Our starting design was a 76-residue minibinder, and its target was a DUF4333 domain-containing protein from Actinomycetota.

The target sequence: MVKTLLTSCGAALALSACSFSFGGLDYDRLEEEITKKLDESYSSIDQKVSSVTCPEQSPSPKAGSTFDCTAEVGGQTVRVGVTVKDDDYNVSYETRDTLYELPTVADTLGEEVSKQVGFPVTVDCGEGLKAVEVGTTFDCTASDEQGAERTVQVTAAPVGEDDSWELLDS

The starting binder: MSELKPITFDEYFDVQDDSELISVREDEDGDYVYFIYRKKDPRLNPGGYLYLQIEKRENGKLVPVGLLKYKPEELQ

A model of the two together, with the target as the first chain:
Amino acid sequence: MVKTLLTSCGAALALSACSFSFGGLDYDRLEEEITKKLDESYSSIDQKVSSVTCPEQSPSPKAGSTFDCTAEVGGQTVRVGVTVKDDDYNVSYETRDTLYELPTVADTLGEEVSKQVGFPVTVDCGEGLKAVEVGTTFDCTASDEQGAERTVQVTAAPVGEDDSWELLDS
Amino acid sequence: MSELKPITFDEYFDVQDDSELISVREDEDGDYVYFIYRKKDPRLNPGGYLYLQIEKRENGKLVPVGLLKYKPEELQ
């Protein structure tokens, strides 16, 4: 059974900022905008982005093309996909990785798994932060009161969408 | 059902894998559905337990909200 998990990590689904410069895409301005949006998003977990790097594209990107920037946050790397919308270098961007605060995920899963199975379950997802590619999975360990363990598999959803999870018989 | 007991992961998955449905009942309001299972192989259930799966009706679909075990002779 797959259950939806609401994450407490506030990663931004950032849409479109005008990025403008004479003669091409202003990568410095794009990095500043992404930094600002991610800092706003990660304030709920007391994190600030330490750097954003948007590699300069050569030749200048055409409308419809995409490339990735990377953000460094709390020892994790979060990819940010940039889409060039038009020949005036208007862009949109969104995170390709969702950043999780693992103890908070574990607390939420513990409540949700216990509700599903009808007996108390404790979940351990590890410590700290983890960036997970959207659409991929990571595992946590569920323990019952007798110490038996099972895997809870979490599927990472885009920021602003509910994650899903499944309690496995392994 | 004077003594309902919670189950463990091993029991939870065993019920999913090796049980037959013997009774289904809804409450009068239709908000809850109660499924009673028995293990198909009685050698794997020396305690003589039946298993009660409780599901809640939400938006036209059933959602599991509990799985408990009990002994039928202890319902007195």

Every structure and every change in binding you will meet here was predicted, and none was measured.

The binder rested on the target mainly through its first helix. There, Phe9 lay among the target's Phe119, Val121, Ala142, Ser143, Asp144, Ala148, Arg150 and Leu167, and made a backbone hydrogen bond to Asp144. One turn along, the binder's Tyr12 packed against target Val117 and Phe119 and hydrogen-bonded to Gln116, while its neighbour Phe13 covered target Arg150, Leu167, Leu168 and Asp169.

The same helix presented two acids: Asp10 formed a salt bridge with target Arg150, and Asp17 sat near target Asp169. In the binder's preceding loop, Ile7 met target Phe119 and Thr8 met target Gln146. Pro64, on the binder's fourth strand, leaned on target Met1. This design was our first running best.

## Mutant 1: Phe9Tyr

With Phe9Tyr, computed binding went down. The original ring sat in a largely nonpolar pocket of the target, and tyrosine added only a hydroxyl at its tip. The mutant could not be placed reliably, so we can only infer that the hydroxyl lacked room or a hydrogen-bonding partner.

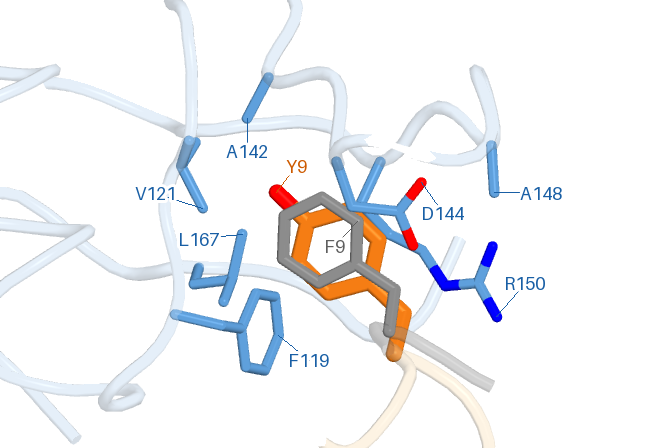
Phe9Tyr, with the old side chain gray, the new one orange, and target residues including Phe119, Val121 and Leu167 blue. In every panel, a dashed line is a polar contact in that particular model; the text counts only contacts that most of the models share.

## Mutant 2: Phe13Tyr

Phe13Tyr was predicted to bind worse than the running best. Phe13 had lain against the target's Leu167 and Leu168, with Arg150 and Asp169 alongside. You might expect those charged neighbours to welcome a hydroxyl, but no dependable arrangement emerged. Perhaps it could not reach them without pulling the ring off the leucines.

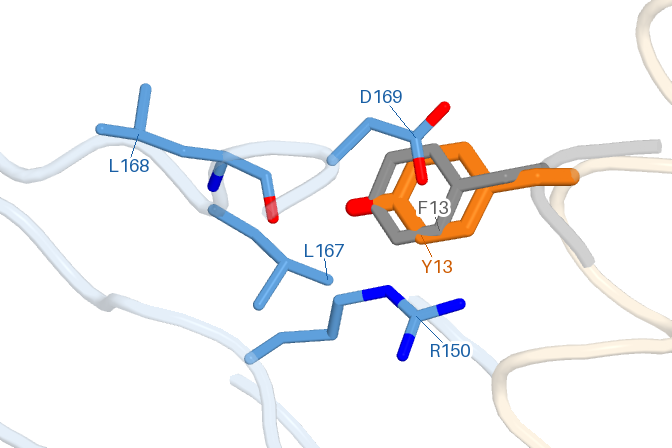
Phe13Tyr beside target Arg150, Leu167, Leu168 and Asp169.

## Mutant 3: Tyr12Asp

Tyr12Asp lowered computed binding. It removed the ring that covered target Val117 and Phe119, along with the hydroxyl, from a residue that had hydrogen-bonded to Gln116. Where the aspartate would sit was uncertain, but a short, charged side chain was probably a poor cover for that greasy surface.

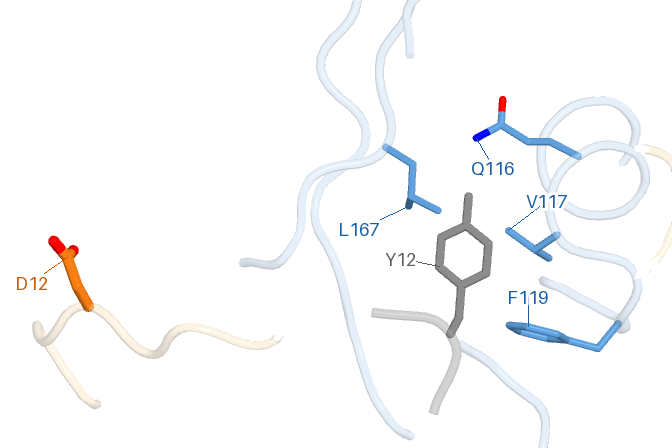
Tyr12Asp laid onto the earlier pose, with target Gln116, Val117, Phe119 and Leu167.

## Mutant 4: Phe9Gln + Val65Thr

For Phe9Gln + Val65Thr, computed binding fell, and the binder's position became unclear. Glutamine put a polar amide in place of the pocket-filling ring. Threonine added a hydroxyl on the fourth strand, where Val65 had only grazed target Lys115 and Gly118. The lost ring seemed the likelier cause, but the two mutations were not separated.

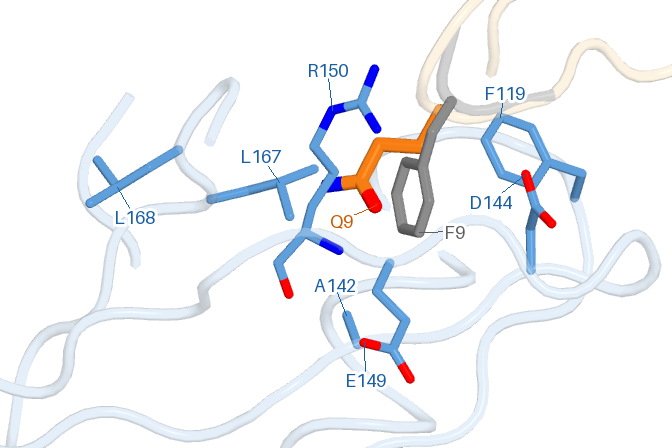
Phe9Gln laid onto the earlier pose, near target Phe119, Ala142, Arg150 and Leu167.

## Mutant 5: Thr8Leu + Phe13Tyr

The pair Thr8Leu + Phe13Tyr was predicted to bind worse. The binder's Thr8 had rested against the polar target residue Gln146, and leucine made that loop position larger and greasier. There was no trustworthy complex to inspect. Since Phe13Tyr had been unfavorable alone, we learned little about the leucine.

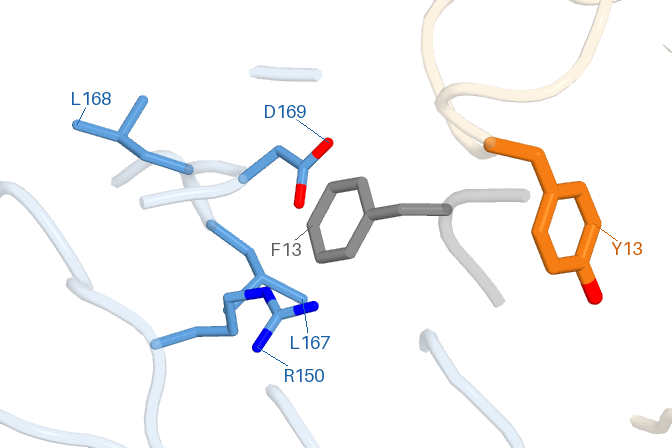
Phe13Tyr laid onto the earlier pose, with target Arg150, Leu167, Leu168 and Asp169.

## Mutant 6: Tyr12Glu

Computed binding dropped with Tyr12Glu. Glutamate reaches farther than aspartate and could in principle accept a hydrogen bond from target Gln116, yet this mutant's contacts also remained unresolved. Together, the two acids suggested that the target's Val117 and Phe119 were better served by a broad, uncharged ring.

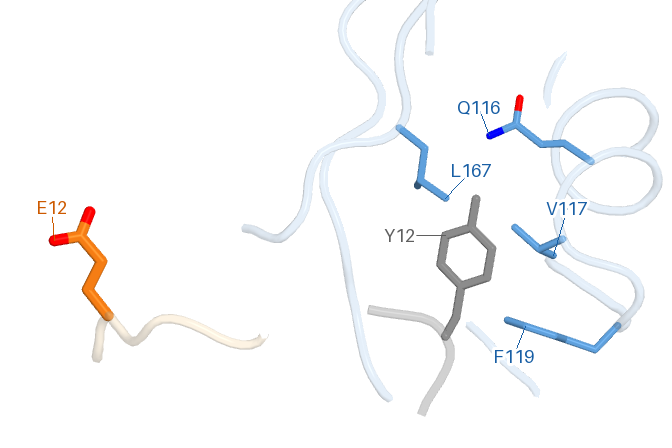
Tyr12Glu overlaid on the earlier pose, with target Gln116, Val117, Phe119 and Leu167.

## Mutant 7: Phe9Asp

Phe9Asp sent computed binding down and left no convincing fit. Consider what the ring had touched: the target's Phe119, Val121 and Leu167. Burying a carboxylate among them would mean stripping away its water with little in return, and target Asp144 might have repelled it as well.

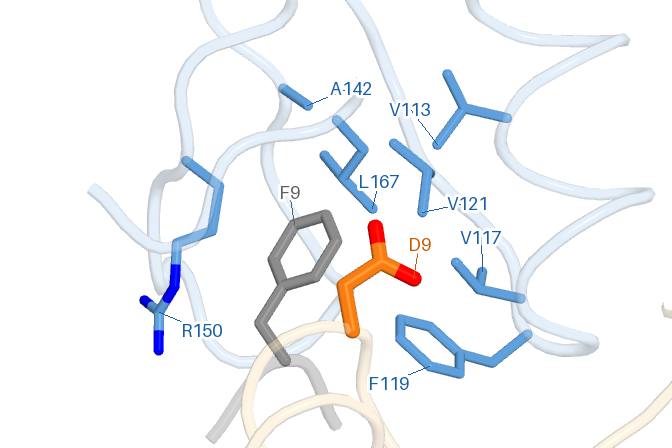
Phe9Asp overlaid on the earlier pose, near target Phe119, Val121, Ala142 and Leu167.

## Mutant 8: Asp17Ser

Asp17Ser left computed binding about the same. The binder's aspartate had been close to the like charge of target Asp169, whereas serine made no lasting contact. Removing a repulsion sounds useful, but this one may have been weak and screened by water. The mutation was not kept.

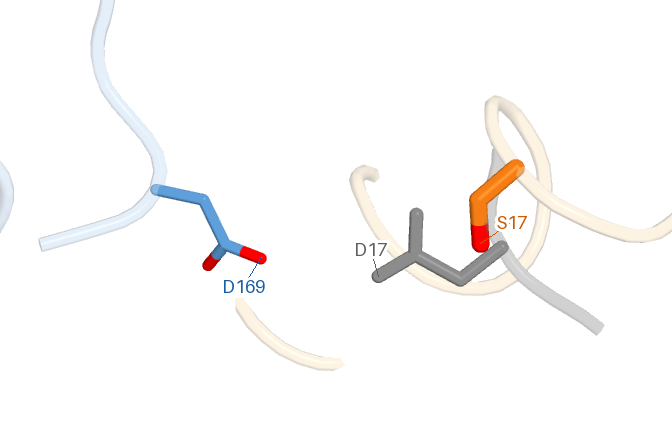
Asp17Ser with target Asp169.

## Mutant 9: Asp10Glu

With Asp10Glu, predicted binding was essentially unchanged. The charge stayed and the side chain grew by one carbon, but the salt bridge to target Arg150 gave way to a glancing contact. Apparently that precise pairing contributed little, as is common for exposed salt bridges. The running best retained Asp10.

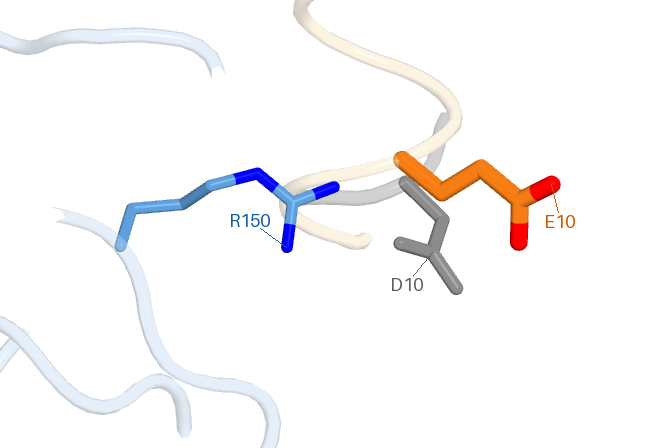
Asp10Glu with target Arg150.

## Mutant 10: Thr8Val + Phe9Val

Thr8Val + Phe9Val was predicted to bind worse. One mutation removed the binder's hydroxyl beside target Gln146; the other kept position 9 hydrophobic but made it much smaller. Valine may have left the pocket underfilled, and it is also a poor helix former. Without a reliable structure or either single mutant, the blame could not be divided.

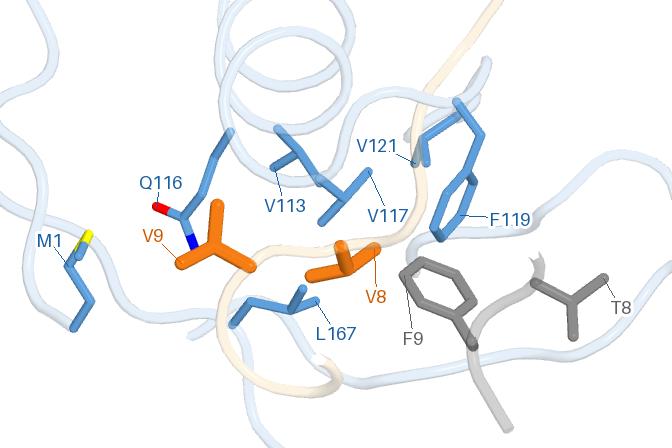
Thr8Val + Phe9Val laid onto the earlier pose, near target Val117, Phe119, Val121 and Leu167.

## Mutant 11: Phe9Lys

When the mutation was Phe9Lys, computed binding declined. Lysine offered a flexible chain with a positive tip where a flat ring had packed against the target's nonpolar residues and Arg150. Its own contacts could not be established, but both shape and charge plausibly suited the pocket badly.

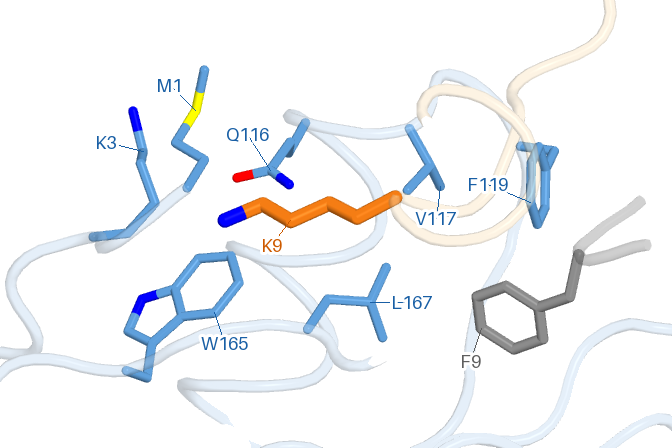
Phe9Lys laid onto the earlier pose, near target Val117, Phe119, Trp165 and Leu167.

## Mutant 12: Thr8Asn

Thr8Asn reduced computed binding. Threonine had packed against target Gln146, just ahead of the binder's first helix, and the asparagine mutant had no well-defined placement. The contacts did not explain why another small polar residue fared worse; possibly threonine's branched shape helped position the neighbouring Phe9.

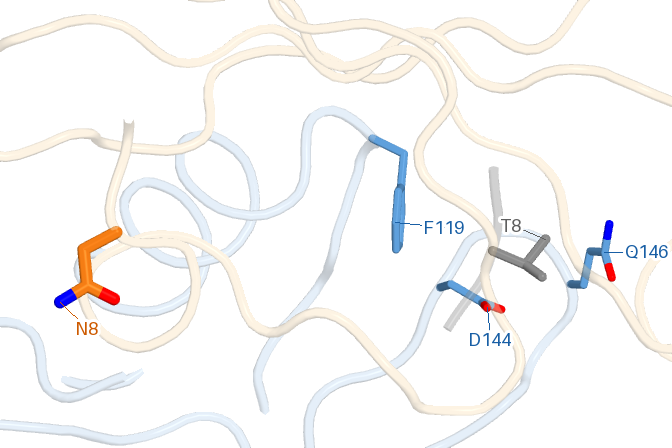
Thr8Asn overlaid on the earlier pose, with target Phe119, Asp144 and Gln146.

## Mutant 13: Gly66Tyr

Gly66Tyr made no appreciable difference to computed binding. On the binder's fourth strand, glycine had brushed the target from Lys115 through Gly118. Tyrosine brushed only Gly118, so the large ring seemed to be accommodated without finding anything to grip. The starting design remained the running best.

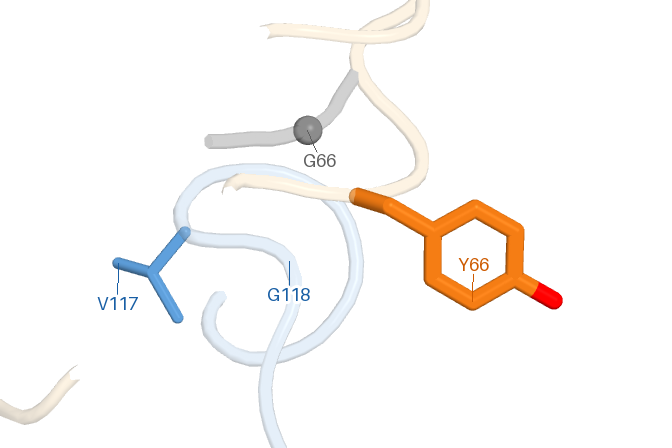
Gly66Tyr with target Val117 and Gly118.

## Mutant 14: Gln16Arg + Gly66Ala

With Gln16Arg + Gly66Ala, computed binding went up sharply. Position 16, in the binder's first helix, had no persistent target contact before or after. Ala66 kept only a light touch on target Gly118, while the binder's Phe9 gained packing against target Glu149.

Those small shifts hardly explained so large a gain. Alanine may have stiffened the strand, and arginine may have complemented the acidic residues around the helix, but neither was tested alone. Both were carried forward in the new running best.

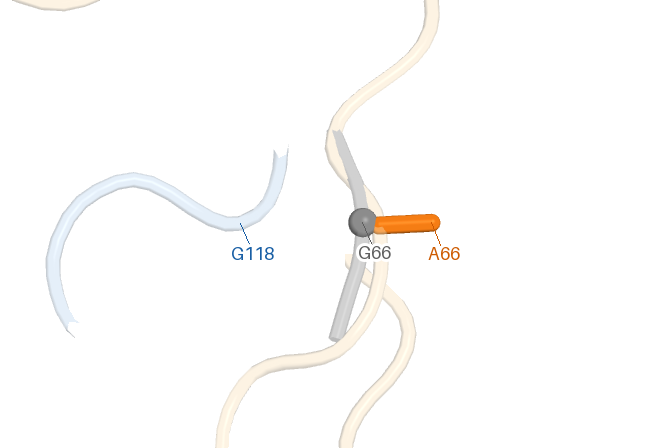
Gly66Ala with target Gly118, the old binder laid onto the new pose.

## Mutant 15: Tyr12Glu + Val65Ile

Tyr12Glu + Val65Ile was predicted to bind far worse than that running best, and its docking was uncertain. Isoleucine slightly enlarged a binder residue that had only skimmed target Gly118. Glutamate again removed the ring over target Val117 and Phe119; having hurt on its own, it was the stronger suspect.

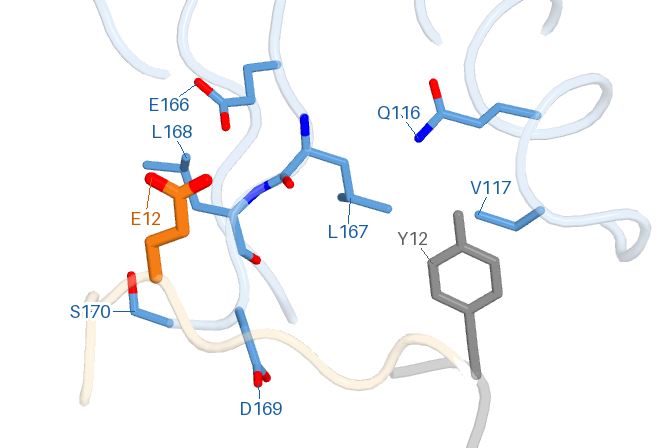
Tyr12Glu laid onto the earlier pose, near target Gln116, Val117, Leu167 and Asp169.

## Mutant 16: Phe9Lys + Ala66Glu

Computed binding fell steeply with Phe9Lys + Ala66Glu. Charges replaced both the ring in the target's pocket and the methyl group near target Gly118, and no credible complex resulted. Lysine had already been unfavorable at position 9, so the loss could not be read as a verdict on Glu66.

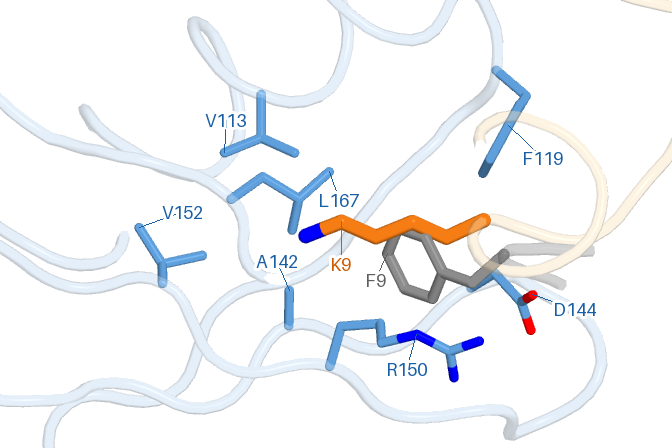
Phe9Lys overlaid on the earlier pose, near target Phe119, Asp144, Arg150 and Leu167.

## Mutant 17: Leu67Phe

Leu67Phe raised computed binding. On the binder's fourth strand, leucine had made only faint contact with target Val117 and Gly118. Phenylalanine packed against both, and its backbone hydrogen-bonded to the backbone of Gly118. The ring could not make that bond itself, so it presumably helped seat the strand. Although the binder's Phe9 lost its contact with target Glu149, this mutant became the running best.

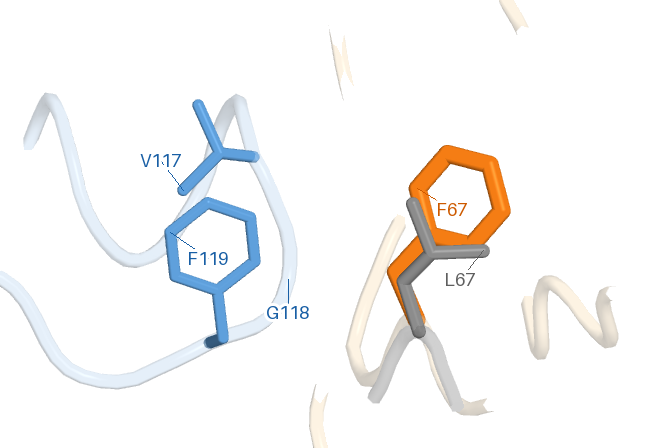
Leu67Phe with target Val117, Gly118 and Phe119.

## Mutant 18: Lys39Leu

Lys39Leu was predicted to bind better, and it was kept. Position 39 lay on the binder's second strand, where neither lysine nor leucine held any consistent contact with the target. The interface therefore offered no explanation, though leucine may have improved packing within the binder itself.

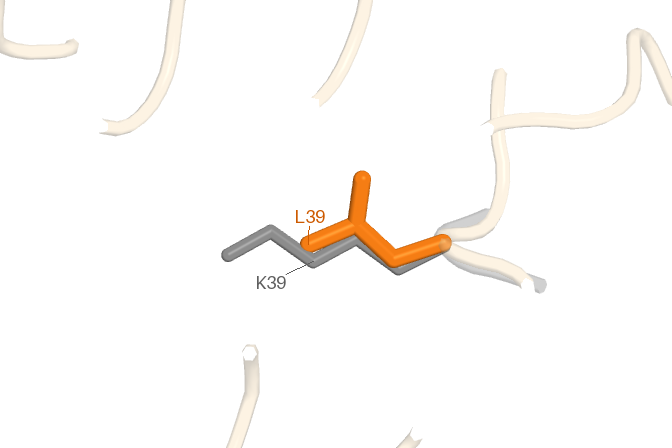
Lys39Leu, with no target residue close enough to be drawn.

## What the predictions favor

The overall best design carried Gln16Arg + Lys39Leu + Gly66Ala + Leu67Phe. It was predicted to bind far better than the start, with a confidently modelled interface.

Its sequence: MSELKPITFDEYFDVRDDSELISVREDEDGDYVYFIYRLKDPRLNPGGYLYLQIEKRENGKLVPVAFLKYKPEELQ

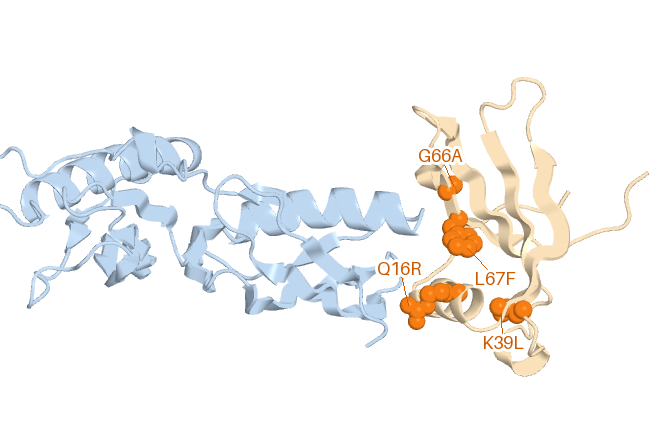
The whole final complex, with the target pale blue, the binder pale orange, and side chains that differ from the start as orange spheres.

So what should you offer this target? The predictions favor three aromatic residues on one face of the binder's helix. Phe9 fills the pocket around target Phe119, Val121 and Leu167, and Phe13 covers target Arg150 and Leu167 through Asp169. Tyr12 lies over target Val117 and Phe119; its hydrogen bond to Gln116 was absent from the final model, which suggests that the ring matters more. Just before the helix, they favor keeping the binder's Thr8 against target Gln146.

They also favor a second foothold, with the binder's Phe67 packed against target Gly118 and bonded to it backbone to backbone, although its packing on Val117 did not persist in the final model. Arg16 and Ala66 are supported as a pair, and Leu39 on its own, for reasons the contacts left open. The binder's acids at positions 10 and 17 each tolerated the one substitution tried.

What the predictions discourage is trading the ring at position 9 for something small, polar or charged, or putting an acid at position 12. Even the single added hydroxyl of tyrosine, at position 9 or 13, was enough to bring computed binding down.